Interviewer: What is the target, and where does the binder sit?

Designer: The target is a tail terminator protein. An 84-residue minibinder lays its second helix across a patch of strands, loops and short helical segments. The structures and effects on binding all come from a model, with nothing measured in an assay.

Interviewer: The target sequence is: MAIGFPEWWNVGQAGYPNIQKLMRKAFDGLLTNVELTSWFPKPSVYEAQLESGGAYLRFYRTGGRINREEKRDEPKVQIAALTRSSDDSWELIEFVRQVLEEGYGQAAAVVPGTIYTLYAAGEVVGPQLIPELLADDRLVPITYELHTRRPKGLPNYRQALGL

The starting binder is: SEEVERFFEKFREDFERQLERAANQSDDVARHYAIYLIDKYGLRVGYLVEKMPPDEAERVYGRVDRLSNEFTRRFNEFMRRKNQ

Computed backbone of the complex, before any changes:
């Protein structure tokens, strides 16, 4: 059993989306042999995946805040590619960059299989490595700013709270 | 062990350097690299512990978790003071 919310709270559909889940949904079905995740598993698991030719994309919210004037959430998400090689990781992250720039960055769109609209507002940090951190170049991260909105038809929350 | 101590010494050294860089980075860039650094050492600890008995490996994993939390606290405090 989970958290007991009041009846007026429509679980999972009543506020801004969980951006890490929404991003996984946005990439769902686009890639073969790529695990979409919010964290990397332990080495014995991920090394076996990498040796078989598979990969990981990890989506991790690093910040951002609600913009009240624009009535949207503006999360910043680190997206990290982990593959068997530097070349493959750079290629995978470039695929991600093109999906965001040419897909969700051209115009906001409903993420397939969800009720939520996603807009890729821009790249905050591109694929770049600090030289002192190059010991394992199979991990290539970027950070993007994304915009999301709440669904339409939400209840009057002030009234529900007696305000 | 000596190898474990060298691992954590290197992790701490790299974190201190990132704090130095963060003084001249935008908040977004500083956060990007701080998280990246913690991720890299979280991944690298797997190589360190892979030959250890399970109870020793658990203690080393616990240590990387505690140090990562310490570094996150210190990074957030550094960023607050930088932006005052």
């Amino acid at each position: 059993m989970a958290i007991g919310f009041p009846e007026w709270w429509n679980v999972g559909q009543a506020g801004y989306p969980n951006i890490q889940k929404l991003m996984r949904k946005a990439f769902d079905g686009l890639l073969t042999n790529v695990e979409l995740t919010s964290w990397f598993p332990k080495p014995s698991v991920y090394e076996a995946q990498l040796e078989s030719g598979g990969a990981y994309l990890r989506f991790y919210r690093t910040g951002g805040r609600i913009n009240r004037e624009e009535k949207r959430d503006e999360p910043k998400v680190q997206i990290a590619a982990l593959t068997r090689s530097s070349d493959d990781s750079w290629e995978l992250i470039e695929f991600v960059r093109q999906v965001l720039e040419e897909g969700y960055g051209q115009a906001a769109a409903v993420v397939p299989g969800t009720i939520y609209t996603l807009y890729a507002a821009g790249e905050v940090v591109g694929p770049q490595l600090i030289p002192e951190l190059l010991a394992d170049d199979r991990l290539v991260p970027i950070t993007y700013e994304l915009h999301t909105r709440r669904p339409k038809g939400l209840p009057n929350y002030r009234q529900a709270l007696g305000l | 062990s000596e190898e474990v101590e060298r691992f954590f010494e290197k992790f701490r050294e790299d974190f201190e350097r990132q704090l130095e860089r963060a003084a001249n980075q935008s908040d977004d860039v500083a956060r990007h690299y701080a998280i990246y650094l913690i991720d890299k050492y979280g991944l690298r600890v797997g190589y360190l512990v892979e030959k250890m008995p399970p109870d020793e490996a658990e203690r080393v994993y616990g240590r990387v978790d505690r140090l990562s939390n310490e570094f996150t606290r210190r990074f957030n405090e550094f960023m607050r003071r930088k932006n005052q």

Each variant is compared with its parent, the best design so far. Would I regret changing binder Tyr36 to Met?

Designer: Probably; predicted binding gets worse. Tyr36, on helix 2, rests against target Leu129, Leu133, Leu139 and Pro141, while the variant has no reliable placement. A flexible methionine may fill that hydrophobic patch less well than a ring.

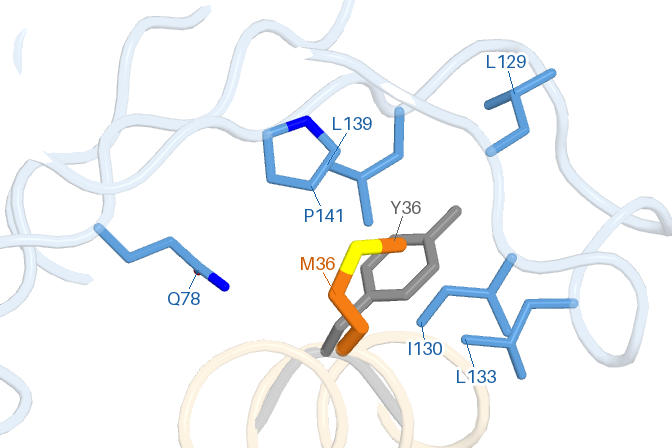
Tyr36 to Met, with the old side chain gray, the new one orange, and target residues including Leu129, Leu133 and Pro141 blue. These views use one predicted model apiece and draw its polar contacts as dashes; the description keeps to bonds found in a majority of the models.

Interviewer: Does Asp39 to Val retain, exceed or fall short of the parent's binding?

Designer: It exceeds it in the prediction, and is carried forward. This helix 2 position trades a salt bridge with target Arg58 for packing against target Phe40, and binder Arg31 gains contact with target Thr62. Nonpolar contact seems worth more here than the charge pair.

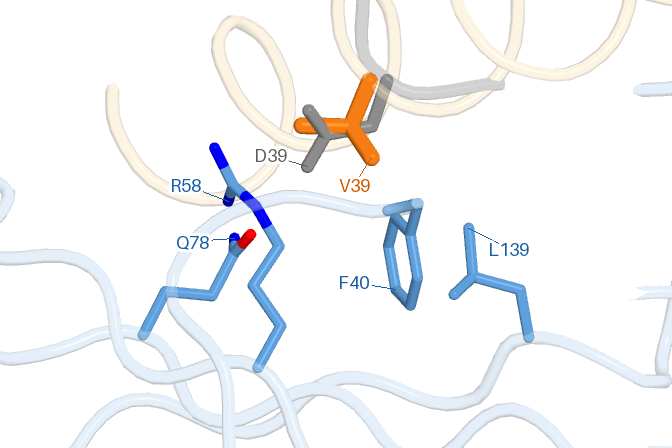
Asp39 to Val, with target Phe40 and Arg58.

Interviewer: Does Ile35 to Val make a stronger binder or a weaker one?

Designer: A far weaker one, as modelled. Ile35, on helix 2, lies against target Tyr60 and Thr62. Valine is only one carbon smaller, yet the variant cannot be placed with confidence, so the cause is unclear.

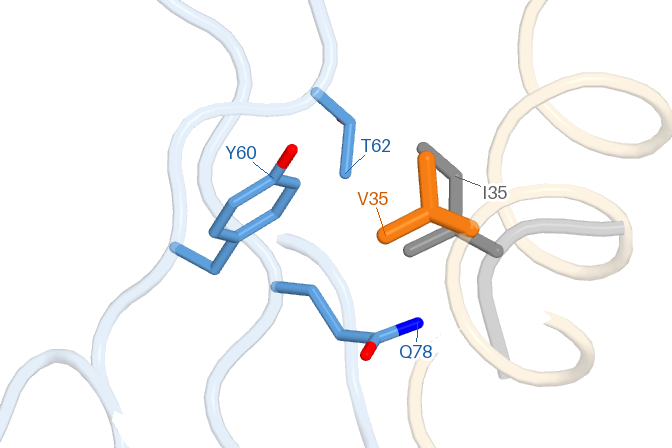
Ile35 to Val, with target Tyr60, Thr62 and Gln78.

Interviewer: Is the binder worse after Gln18 to Leu?

Designer: Yes, it is predicted to bind worse. Gln18, on helix 1, only grazes target Ile130, and the variant's position is uncertain. So faint a contact does not explain the loss.

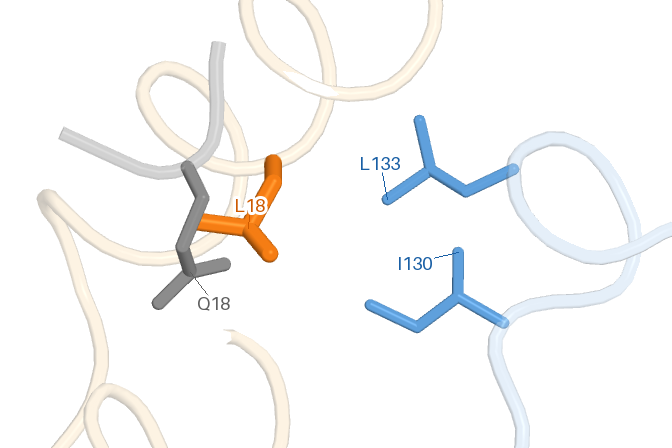
Gln18 to Leu, with target Ile130 and Leu133.

Interviewer: Would I regret ordering Leu43 to Glu with Gly46 to Met?

Designer: Probably; computed binding is far worse, with no dependable pose. Both sit on helix 2, where Leu43 nestles among target Phe40, Tyr46 and Leu139, and Gly46 brushes target Pro43. Burying a charge could be costly, as could the methionine's bulk, but their effects cannot be separated.

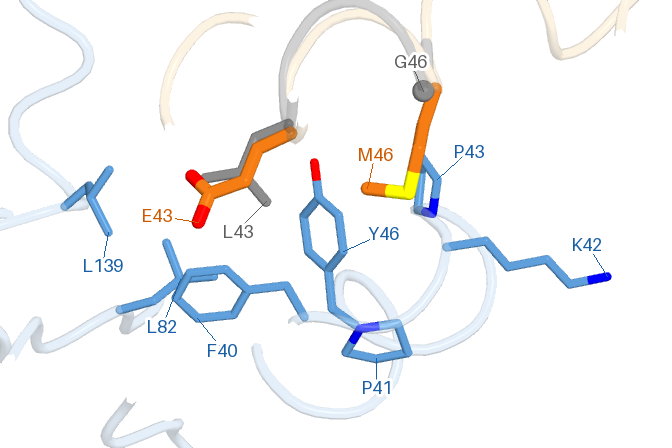
Leu43 to Glu and Gly46 to Met, laid onto the parent's pose, with target Phe40, Pro43, Tyr46 and Leu139.

Interviewer: Does Tyr33 to Val with Lys40 to Trp match, beat or trail the parent?

Designer: It beats the parent's predicted binding, and both helix 2 changes stay. Lys40 hardly reaches target Leu139, whereas tryptophan packs against target Leu133, Asp136 and Leu139 and hydrogen-bonds to the backbone of the first two. Val33 keeps the tyrosine's contact with target Ile130 but gives up target Leu129 and a hydrogen bond to the target's Gln128 backbone. Binder Arg17 also gains a salt bridge with target Glu132. The broad tryptophan ring plausibly helps, though neither change is tested alone.

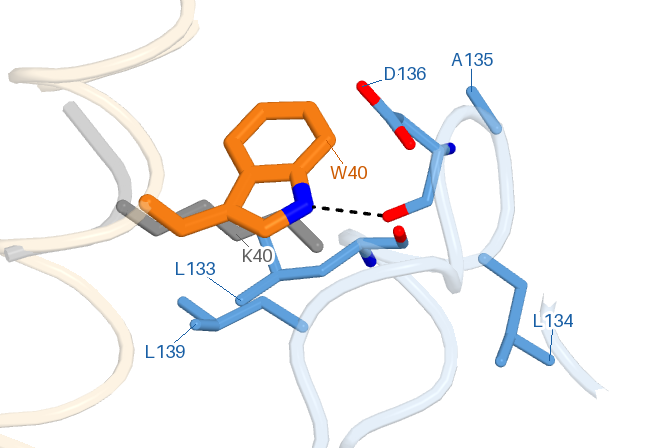
Lys40 to Trp, with target Leu133, Asp136 and Leu139.

Interviewer: On this parent, is Gln18 to Leu stronger or weaker?

Designer: Far weaker, by prediction. Glutamine skims target Ile130, while leucine finds no lasting partner. Contacts shift nearby, including loss of the salt bridge from binder Arg17 to target Glu132, so the harm may be indirect.

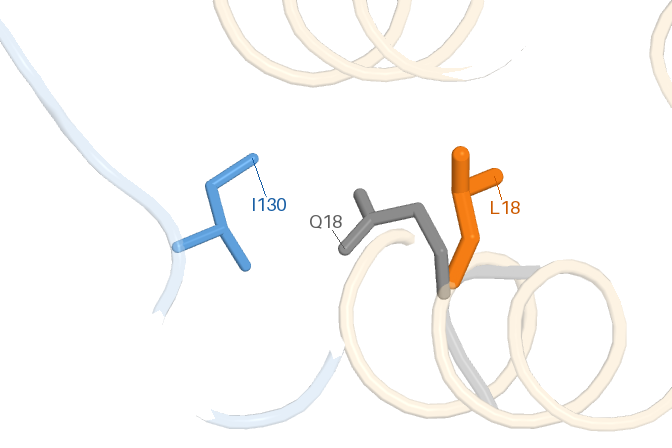
Gln18 to Leu, with target Ile130.

Interviewer: Does Ile35 to Glu leave the binder worse off?

Designer: Yes, modelled binding is far worse. Isoleucine touches target Tyr60, Thr62 and Gln78, and glutamate keeps only Thr62. A carboxylate probably suits this spot poorly because it sheds water without gaining a salt bridge.

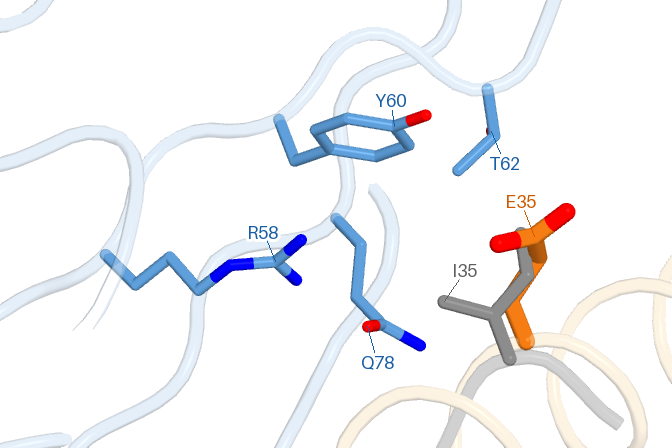
Ile35 to Glu, with target Tyr60, Thr62 and Gln78.

Interviewer: Is Tyr41 to Met a change I'd regret?

Designer: Probably; expected binding drops sharply. Tyr41, on helix 2, leans on target Leu133, while methionine makes no consistent contact. Binder Ile35 and Tyr36 also lose some packing, suggesting that the ring helps seat the helix.

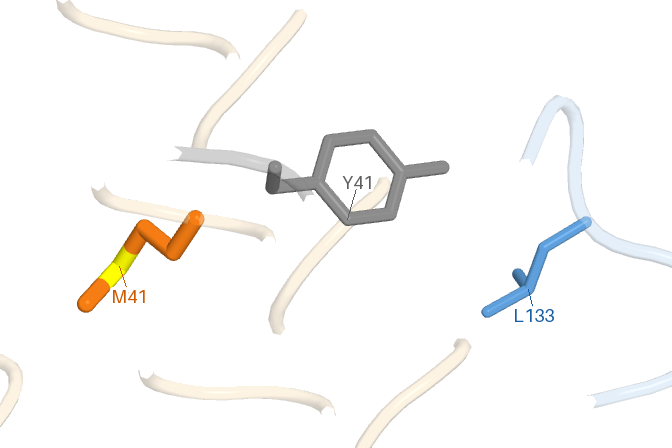
Tyr41 to Met, with target Leu133.

Interviewer: How does Arg31 to His with Tyr36 to Val measure up to the parent?

Designer: It falls far short in predicted binding, with no trustworthy pose. On helix 2, Arg31 only just meets target Thr62, while Tyr36 covers target Leu129, Leu133, Leu139 and Pro141. Valine may be too small for that patch, though the histidine could contribute.

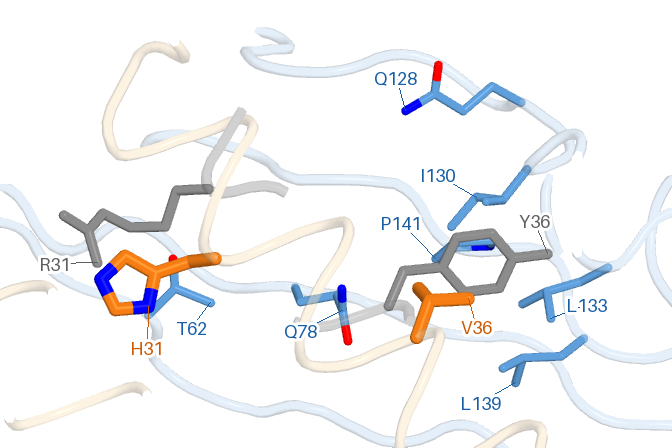
Tyr36 to Val and Arg31 to His, with target Thr62, Leu133, Leu139 and Pro141.

Interviewer: Which describes Tyr36 to Arg with Leu43 to Tyr, stronger or weaker?

Designer: Far weaker in the model, which cannot settle on a placement. Tyr36 occupies the same hydrophobic patch, and Leu43 fits among target Phe40, Tyr46, Leu82 and Leu139. Charge at the first site or extra bulk at the second could be responsible.

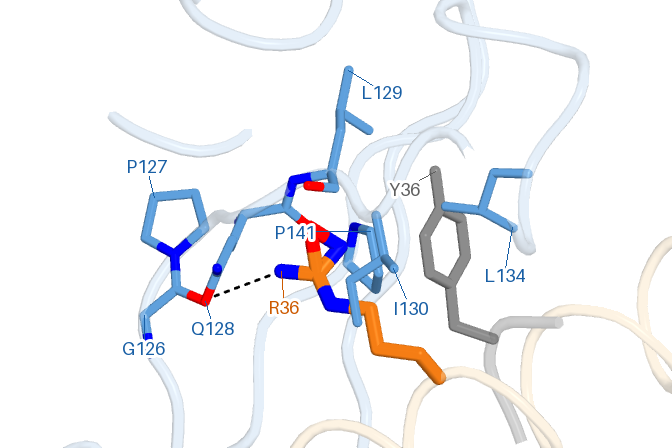
Tyr36 to Arg, with target Leu129, Ile130 and Pro141.

Interviewer: Is the present parent a worse binder after Ile35 to Val?

Designer: No, it is predicted to bind better, and the change is kept. Valine holds the same target partners, Tyr60, Thr62 and Gln78. Binder Tyr47 gains packing and a hydrogen bond with target Tyr46, while binder Tyr41 leaves target Leu133. This change does great harm on the earlier parent, so perhaps Val33 and Trp40 seat the helix in a way that favors the smaller residue.

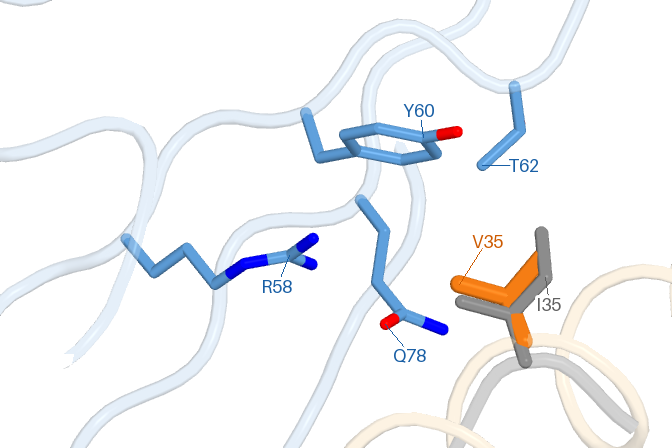
Ile35 to Val, with target Arg58, Tyr60, Thr62 and Gln78.

Interviewer: Would I be sorry to order Arg17 to Gln with Glu50 to Leu?

Designer: Probably; predicted binding is far worse, and the pose is uncertain. Arg17, on helix 1, pairs with target Glu132, while Glu50, on helix 2, scarcely meets target Pro43. Losing the salt bridge is a plausible cause, but it is not isolated.

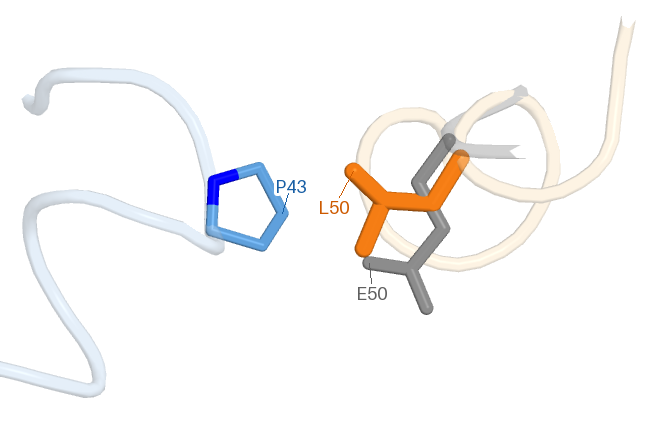
Glu50 to Leu, laid onto the parent's pose, with target Pro43.

Interviewer: Does Arg21 to Lys with Leu43 to Lys retain, exceed or fall short of the parent's binding?

Designer: It falls far short as computed, without a convincing pose. Arg21, on helix 1, forms a salt bridge with target Glu132, and lysine at least keeps that charge. Replacing Leu43 brings a charge toward target Phe40, Leu82 and Leu139, which looks more disruptive, though either change may matter.

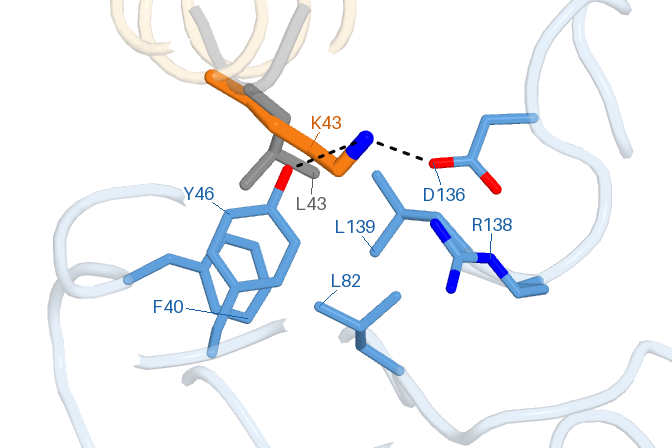
Leu43 to Lys, with target Phe40, Tyr46, Leu82 and Leu139.

Interviewer: Is Gln18 to Ala with Arg31 to His a stronger or weaker binder?

Designer: A far weaker one, the model predicts, and its placement is unresolved. In the parent, Gln18 has no stable target contact and Arg31 rests on target Thr62. Those contacts say little about so large a loss.

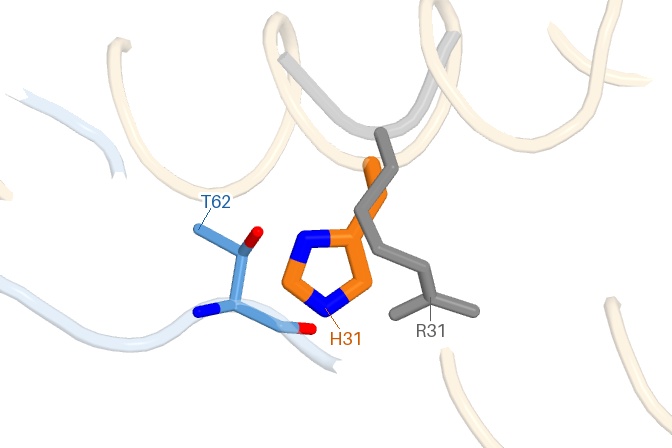
Arg31 to His, with target Thr62.

Interviewer: Is binding worse after Arg21 to Ala with Phe71 to Val?

Designer: Yes, it is expected to be far worse. Alanine loses the salt bridge to target Glu132, and binder Asp14 and Arg17 stop packing against that residue. Position 71, on helix 3, has no regular target contact either way, but shrinking it might disturb the binder's fold.

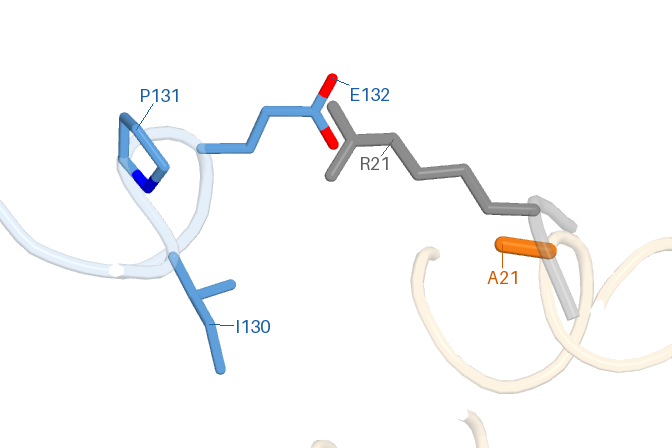
Arg21 to Ala, with target Ile130, Pro131 and Glu132.

Interviewer: Would I regret Tyr47 to His?

Designer: Probably; modelled binding is much worse. Tyr47, on helix 2, lies against target Pro43, Tyr46 and Glu47 and hydrogen-bonds to target Tyr46, Glu47 and Arg138. Histidine keeps most of this but loses the Tyr46 packing and the Arg138 bond, presumably because its reach is shorter.

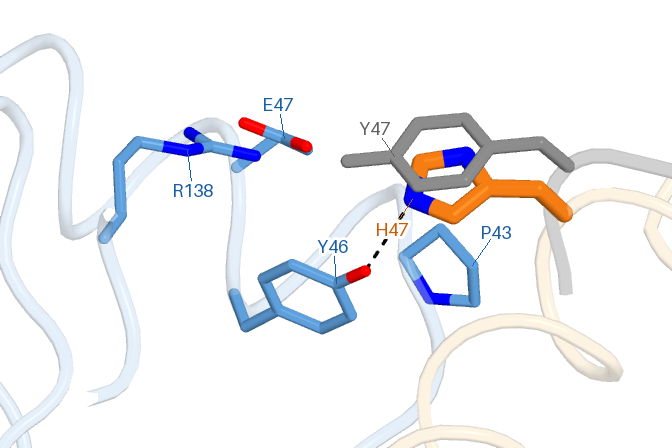
Tyr47 to His, with target Pro43, Tyr46, Glu47 and Arg138.

Interviewer: Which design is best overall?

Designer: The one carrying Tyr33 to Val, Ile35 to Val, Asp39 to Val and Lys40 to Trp. It is predicted to bind far better than the start, with a confidently modelled interface.

Its sequence is: SEEVERFFEKFREDFERQLERAANQSDDVARHVAVYLIVWYGLRVGYLVEKMPPDEAERVYGRVDRLSNEFTRRFNEFMRRKNQ

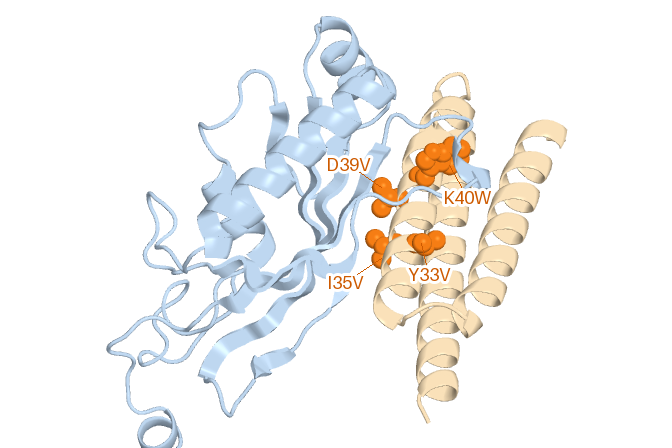
The final complex, with the target pale blue, the binder pale orange and side chains that differ from the start as orange spheres.

Interviewer: What does this target want from a binder?

Designer: The predictions favor a largely nonpolar face on helix 2. Binder Tyr36 and Trp40 put large rings against the patch around target Leu133 and Leu139, while binder Val39 and Leu43 offer aliphatic side chains to target Phe40. Binder position 35 suits a branched nonpolar residue whose best size depends on its neighbors. Binder His32, never varied, also packs against the target's strands.

Around that face, they favor binder Tyr47 reaching target Tyr46 and Arg138, and binder Arg17 and Arg21 pairing with target Glu132. They argue against charge at binder position 35 and, from paired changes only, at 36 and 43. They also disfavor smaller replacements for binder Tyr36, Tyr41 and Tyr47, and leucine in place of binder Gln18, however little that residue touches the target.